# Designing a minibinder for a pentapeptide repeat protein

An exposed β-strand poses a double chemical problem: its backbone needs precisely placed hydrogen-bond partners, and the side chains around it need a surface that suits them. On this pentapeptide repeat-containing protein from Nitratireductor, those side chains mix tyrosines and leucines with charged groups.

Target sequence: MKAADIRALIAVPWQHGACVDLSGVVCEGRLDLGGLDITGVNFSGASFPDGIDATRARFLGVSWFSGADFGSTAGFTNALFANDARFEKTVFAAEALFSGAEFRGIARFDQAGFQMGVDFQEIACYGNFSIHGARMDRKASFRRAEWLGGLWCEAVRLPESADFSETQVHGRLWLRRAFVGSAKLESSSFALSYGYAYS

Starting minibinder, 78 residues: EVTFNSNKYEKKFVEGIFKRIPVFLERLAKGDMDEEEAENQFQSIQETMALMSEEELEELLKLLKKYFKENGYDFFLR

Structure prediction before any mutation:
């Protein structure tokens, strides 16, 4: 399906509970959603060989990318996820850019693979944020990230260079088997932590 | 292993909760959450507030009263 046809289906006014089923779609060309309001969408198992540019996009419904793959840059800089955002088992073969993104519900990256750099700097998540079992191979930044509804990091594999400067975690912090390079990720790795840490 | 990580008073802790509550209320009013998600988010906020010191809670209430007044939520003002 051509990127322009996908955009035409999902850049429409969102009605409560609406979700466009585009599961398993192969996106032909780069999907450009920059600055647009996006309805609820199911991209589970979808393929984006040329990536996505969703800079400042507002995902008003649910956003399901579970098992999707991005062959080129996946850009969500300053995007709003007004409802649940799901990226479980998603493969990011190139840069993944979430700088300044806001997650108003749950954000799940469970078992996601980030094969190049990932940028989570300055994100805010008001629901539970999960990187349970995720793998970030090259570089990762969480600088100034705000996890206001808890952070699930169990079994995560982060690069030694991971940047946690000026971060804060509120609520539950799950750390069992979490690693930064060869070292354990601990609650002291975060600049501020308010709540219970489970390791 | 379980550890508790809390400070006696921290301005950023108050500010974080203050960011969260208006967003939760807006989502609730718009019907953007099903009943289970709304309950889970409310419980999560309550658990976090239970960690606040008396001084932190007093500052949070001051910020919330200002927010409610500025946004026309008269029934939250006393």
């Amino acid at each position: 399906m051509k990127a322009a046809d996908i955009r035409a289906l999902i850049a429409v006014p969102w009605q409560h509970g609406a979700c466009v089923d585009l599961s398993g779609v192969v996106c032909e060309g780069r999907l450009d959603l920059g600055g647009l309001d996006i309805t609820g969408v199911n991209f589970s198992g979808a393929s984006f060989p040329d990536g996505i540019d969703a800079t400042r996009a507002r995902f008003l419904g649910v956003s399901w990318f579970s098992g999707a793959d991005f062959g080129s840059t996946a850009g969500f800089t300053n995007a709003l996820f007004a409802n649940d955002a799901r990226f479980e088992k998603t493969v990011f073969a190139a840069e993944a850019l979430f700088s300044g993104a806001e997650f108003r519900g749950i954000a799940r990256f469970d078992q996601a693979g980030f094969q190049m750099g990932v940028d989570f700097q300055e994100i805010a998540c008001y629901g539970n944020f999960s990187i349970h079992g995720a793998r970030m191979d090259r570089k990762a930044s969480f600088r100034r990230a705000e996890w206001l509804g808890g952070l699930w990091c169990e079994a995560v594999r982060l690069p030694e260079s991971a940047d946690f400067s000026e971060t804060q975690v509120h609520g539950r912090l799950w750390l069992r088997r979490a690693f930064v390079g060869s070292a354990k990720l601990e609650s002291s790795s975060f600049a501020l932590s308010y709540g219970y840490a489970y390791s | 292993e379980v550890t508790f990580n809390s400070n006696k008073y921290e301005k950023k802790f108050v500010e974080g909760i203050f960011k969260r509550i208006p967003v939760f209320l807006e989502r609730l009013a718009k019907g953007d959450m099903d009943e289970e998600e709304a309950e889970n988010q409310f419980q999560s906020i309550q658990e976090t507030m239970a960690l606040m010191s008396e001084e932190e809670l007093e500052e949070l209430l001051k910020l919330l009263k200002k927010y409610f007044k500025e946004n026309g939520y008269d029934f939250f003002l006393r």

Every structure and outcome here comes from prediction, and none has been measured. Each candidate is compared with its parent, the best design so far. Residues belong to the binder unless identified as the target's.

## The helices across the target's face

Candidate 1 mutates R to V at position 20, Q to T at position 41 and L to I at position 51, and it scores below the parent. In helix 1, R20 lies against target Y126 and L148 and hydrogen-bonds to their backbones. Valine has no side-chain donor and keeps only the packing against target L148, which plausibly contributes to the decline. In helix 2, T41 loses a marginal contact, while I51 settles against target Y194.

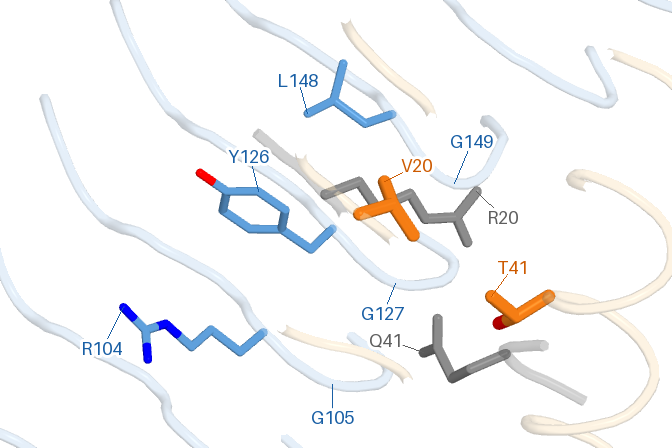
R to V at position 20 and Q to T at position 41 near target Y126, G127 and L148, with old side chains gray, new ones orange and target residues blue. Dashes in these pictures mark polar contacts in a single prediction; only those that persist from model to model count as bonds in the text.

Candidate 2 combines E to A at position 10, K to L at position 19 and E to Q at position 37. Predicted affinity is far lower, and the binder cannot be placed reliably. In the parent, E10 rests on target Y194, K19 forms a salt bridge with target E146, and E37 sits near the like-charged target D84. Any relief of that repulsion may be outweighed by losses along helix 1.

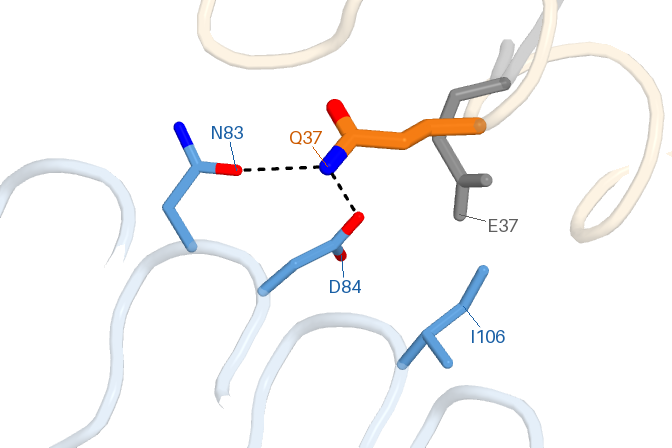
E to Q at position 37, beside target N83, D84 and I106.

With E to L at position 10, F to L at position 13 and R to H at position 20, candidate 3 is predicted to destabilize the complex severely. All three alter the contact face of helix 1, where the parent's F13 lies against target H170 and Y194. No dependable binding geometry emerges, so the cause remains unassigned.

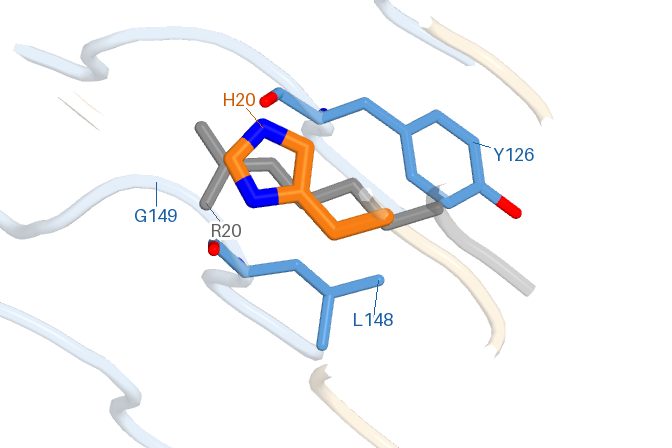
R to H at position 20, with target Y126, L148 and G149.

## The N-terminal strand and the surface around target Y194

Candidate 4 mutates E to M at position 1 and F to L at position 13, a pair predicted to be beneficial. M1 keeps the backbone hydrogen bond to target S199. L13 gives up target H170 but stays on target Y194, while N5, N7 and K12 gain contacts with target S187, Y194 and Q168, respectively. The smaller leucine may let its neighbors settle closer, though its effect cannot be separated from methionine's. Both mutations carry forward.

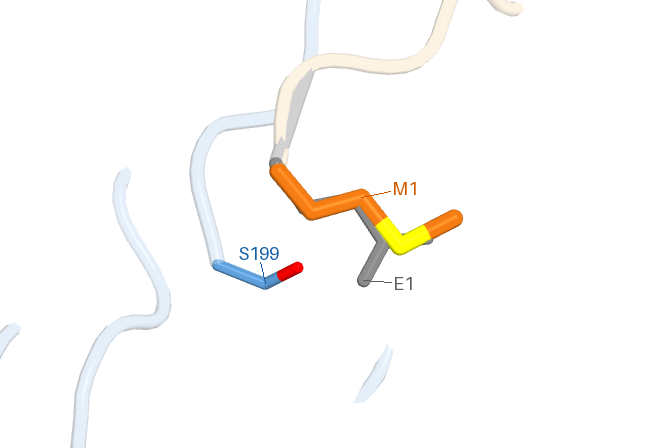
E to M at position 1, next to target S199.

Candidate 5 brings S to K at position 6, Y to D at position 9 and T to V at position 48, and predicted affinity is higher. Where S6 only grazes target S193, the longer K6 lies against target Y194. In the following loop, D9 preserves the backbone hydrogen bond to that tyrosine. In helix 2, V48 replaces a hydroxyl with a methyl and turns a faint contact with target H170 into packing. Better nonpolar contact is a plausible explanation, and this candidate becomes the parent.

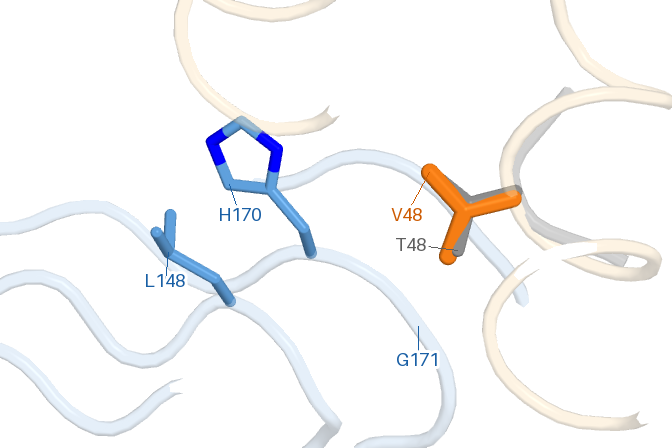
T to V at position 48, with target L148, H170 and G171.

Candidate 6, with M to F at position 1, Q to P at position 41 and L to I at position 51, scores far below the parent. F1 retains the backbone bond to target S199, but the binder shifts. L51 fits against target Y194 and G195, whereas I51 only skims the tyrosine, and N7 and D9 lose hydrogen bonds to the target strand. P41 has no lasting contact and, lacking a backbone NH, may distort helix 2.

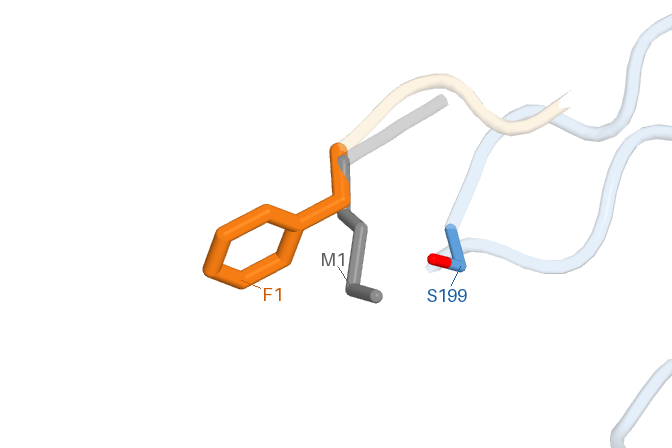
M to F at position 1, next to target S199.

## The loops flanking helix 1 and the patch at target Y126

Candidate 7 pairs N to S at position 7 with R to H at position 20 and is predicted to be deleterious. S7 stays on target L192 but loses asparagine's hydrogen bond to the target S193 backbone and its packing against target Y194. D9 and K12 also lose contacts with that tyrosine. H20 reproduces arginine's interactions, so the contacts point tentatively to a loosened loop.

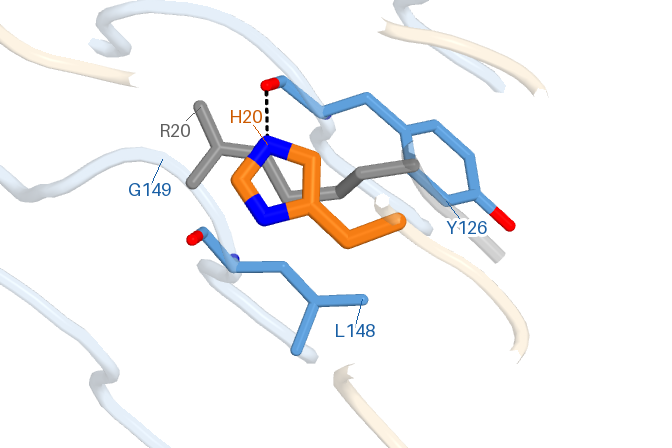
R to H at position 20, beside target Y126 and L148.

In candidate 8, R to H at position 20 accompanies E to K at position 39, and predicted affinity is much lower. H20 still bonds to the backbone of target Y126 but not that of target L148, and N7 loses its hold on target S193 and Y194. Position 39, in helix 2, has no persistent target contact with either side chain, so the contacts do not reveal what its charge reversal does.

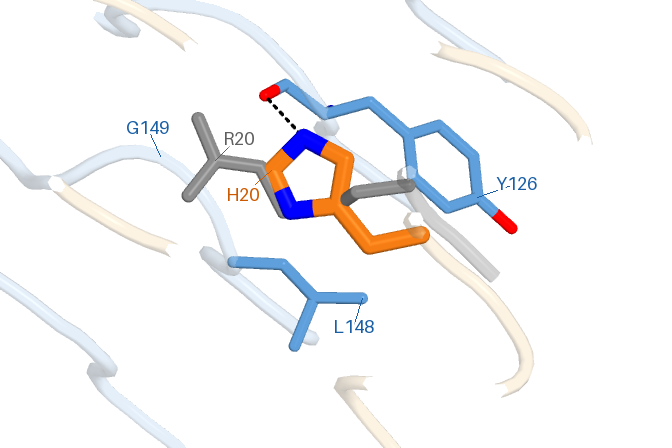
Target Y126, L148 and G149 around R to H at binder position 20.

Candidate 9 mutates L to F at position 13, G to P at position 31 and E to Q at position 37. The set is predicted to be strongly deleterious and yields no trustworthy placement. In the parent, L13 touches target Y194, E37 touches target I106, and the G31 backbone hydrogen-bonds to target H16. Proline might forbid a loop shape that glycine allows, but it is not tested alone.

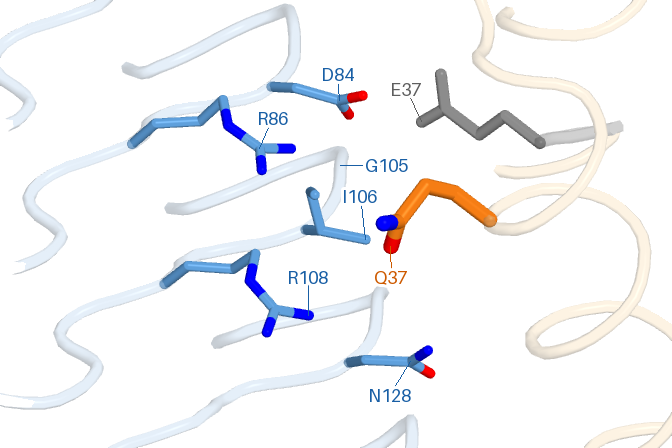
E to Q at position 37, among target D84, R86, I106 and R108.

Candidate 10 carries F to L at position 4, N to S at position 7 and L to M at position 61, and is predicted to stabilize the complex. L4 covers target G195 and Y196 as phenylalanine does. S7 keeps asparagine's contacts and adds a backbone-to-backbone hydrogen bond with target S193, which may extend the strand pairing. Serine does not do this in candidate 7, so the bond seems to depend on context, perhaps the smaller residue at position 4. M61, in helix 3, makes no steady contact. All three mutations pass into the new parent.

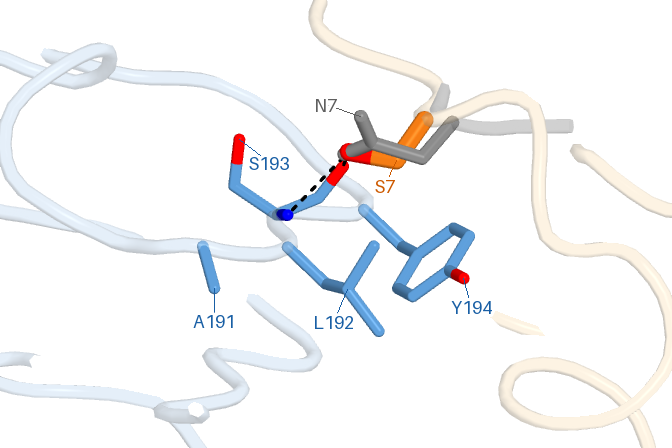
N to S at position 7, alongside target A191, L192, S193 and Y194.

## Side-chain fit along the strand and helices

Candidate 11 introduces T to F at position 3, G to N at position 16 and K to N at position 19. It scores far below the parent, with no reliable bound arrangement. In the parent, T3 pairs with the backbone of target A197, G16 lightly brushes target L148 and H170, and K19 reaches target E146 and L148. Asparagine cannot replace lysine's salt bridge, and added bulk at position 16 could crowd the interface.

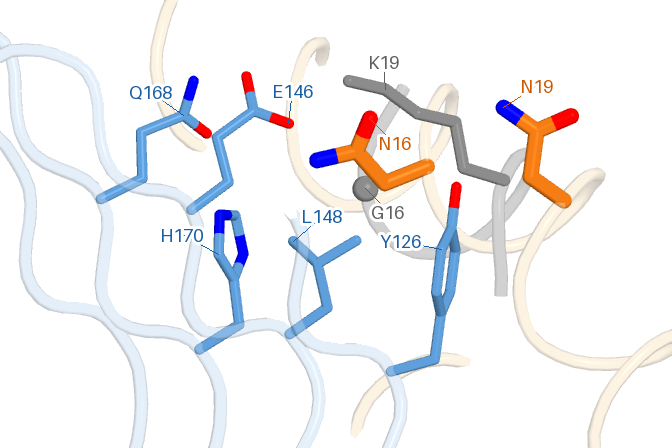
G to N at position 16 and K to N at position 19, near target E146, L148 and H170.

For candidate 12, which mutates E to Q at position 26, K to Y at position 30 and L to Y at position 51, predicted affinity is far lower. Y30 gains packing against target H16, but Q26 loses a faint contact with target R104, and Y51 no longer holds target Y194. S7 also loses its hydrogen bonds to target S193. Tyrosine may be too bulky for the space that L51 fills.

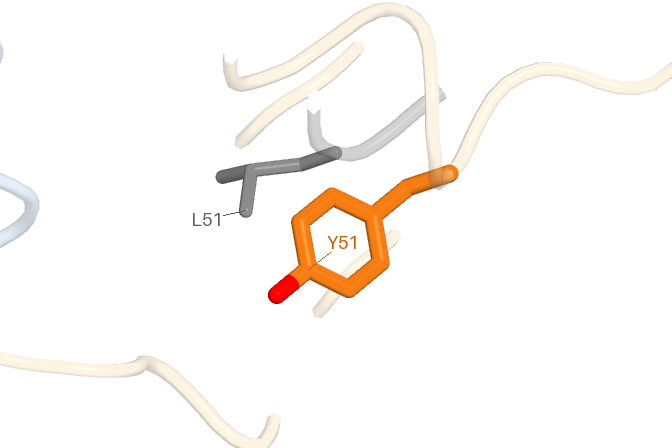
L to Y at position 51, with the old binder laid onto the new pose and no target residue close enough to draw.

Candidate 13 combines V to I at position 2, L to A at position 13 and D to K at position 32, and is predicted to destabilize the complex greatly. I2 still lies on target Y196 and Y198, and A13 still touches target Y194, though alanine offers less surface. K32 loses aspartate's hydrogen bond to target H16 and most of its contact with target N83, while S7 loses its bonds to target S193. Either the thinner packing or the altered loop could be responsible.

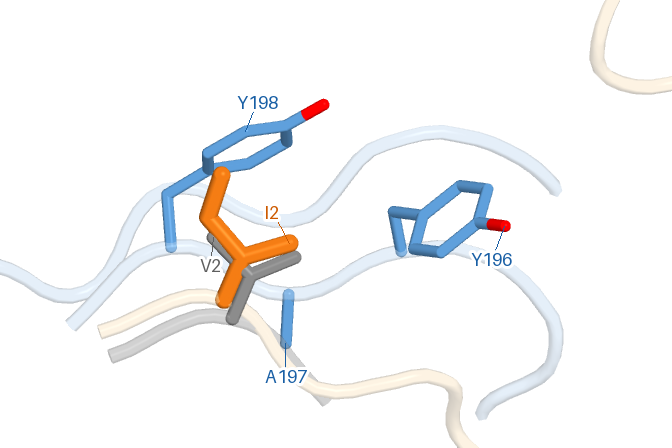
V to I at position 2, with target Y196, A197 and Y198.

## The charged and polar contacts

Candidate 14 has K to R at position 12, K to Y at position 30 and E to R at position 37, together predicted to be highly deleterious. The binder's position becomes uncertain. In the parent, K12 rests against target Q168 and L192, and K30 grazes target H16. R37 might be expected to pair with target D84, but target R86 and R108 are also nearby and could repel it.

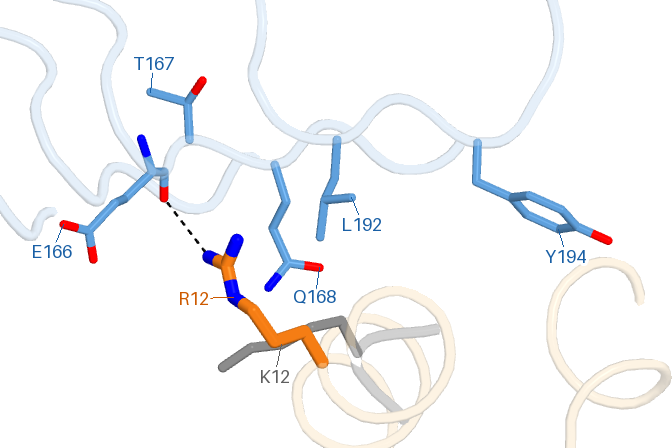
K to R at position 12, near target E166, Q168, L192 and Y194.

Candidate 15 mutates R to H at position 20, N to D at position 40 and D to E at position 74, and is predicted to be roughly neutral. H20 preserves the packing and backbone hydrogen bonds at target Y126 and L148, suggesting that histidine can stand in for arginine here. D40, in helix 2, gains a hydrogen bond to target N128 without an overall benefit, and loop position 74 remains out of contact. The parent is retained.

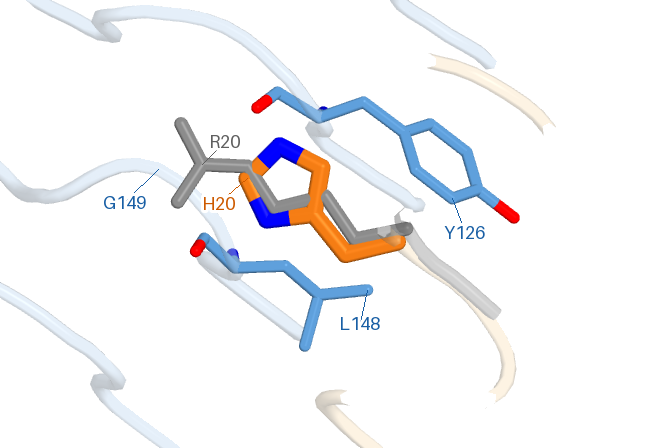
R to H at position 20, shown with target Y126, L148 and G149.

## The interface as a whole

The best design is candidate 10, whose predicted affinity is far higher than that of the start. It differs by M1, L4, K6, S7, D9, L13, V48 and M61.

Final sequence: MVTLNKSKDEKKLVEGIFKRIPVFLERLAKGDMDEEEAENQFQSIQEVMALMSEEELEELMKLLKKYFKENGYDFFLR

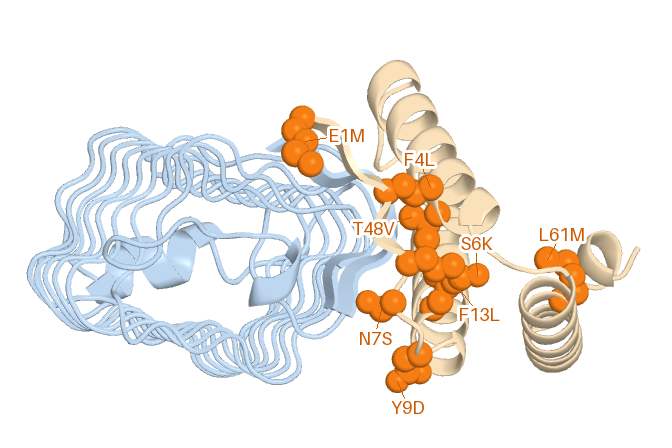
The final complex, with the target pale blue, the binder pale orange and side chains that differ from the start as orange spheres.

The predictions favor a binder whose backbone at positions 1, 3, 5 and 7 pairs with target S199, A197, G195 and S193. Around that pairing they favor moderately sized aliphatic side chains: V2 and L4 against target Y196, and L13 and L51 against target Y194.

Along helix 1, the favored pattern is a positive charge at position 19 for target E146, and a side chain at position 20 that both packs and donates hydrogen bonds to the backbones of target Y126 and L148. Arginine does this, and histidine can in some settings. In the next loop, G31 and D32 hydrogen-bond to target H16.

The predictions disfavor candidates that replace E10, K19, E37 or L51, put proline at position 31 or 41, or combine alanine at position 13 with lysine at position 32. Even the apparent charge mismatch at E37 stays in the best design. Because every mutation arrives with others, these preferences apply most firmly to the combinations tried.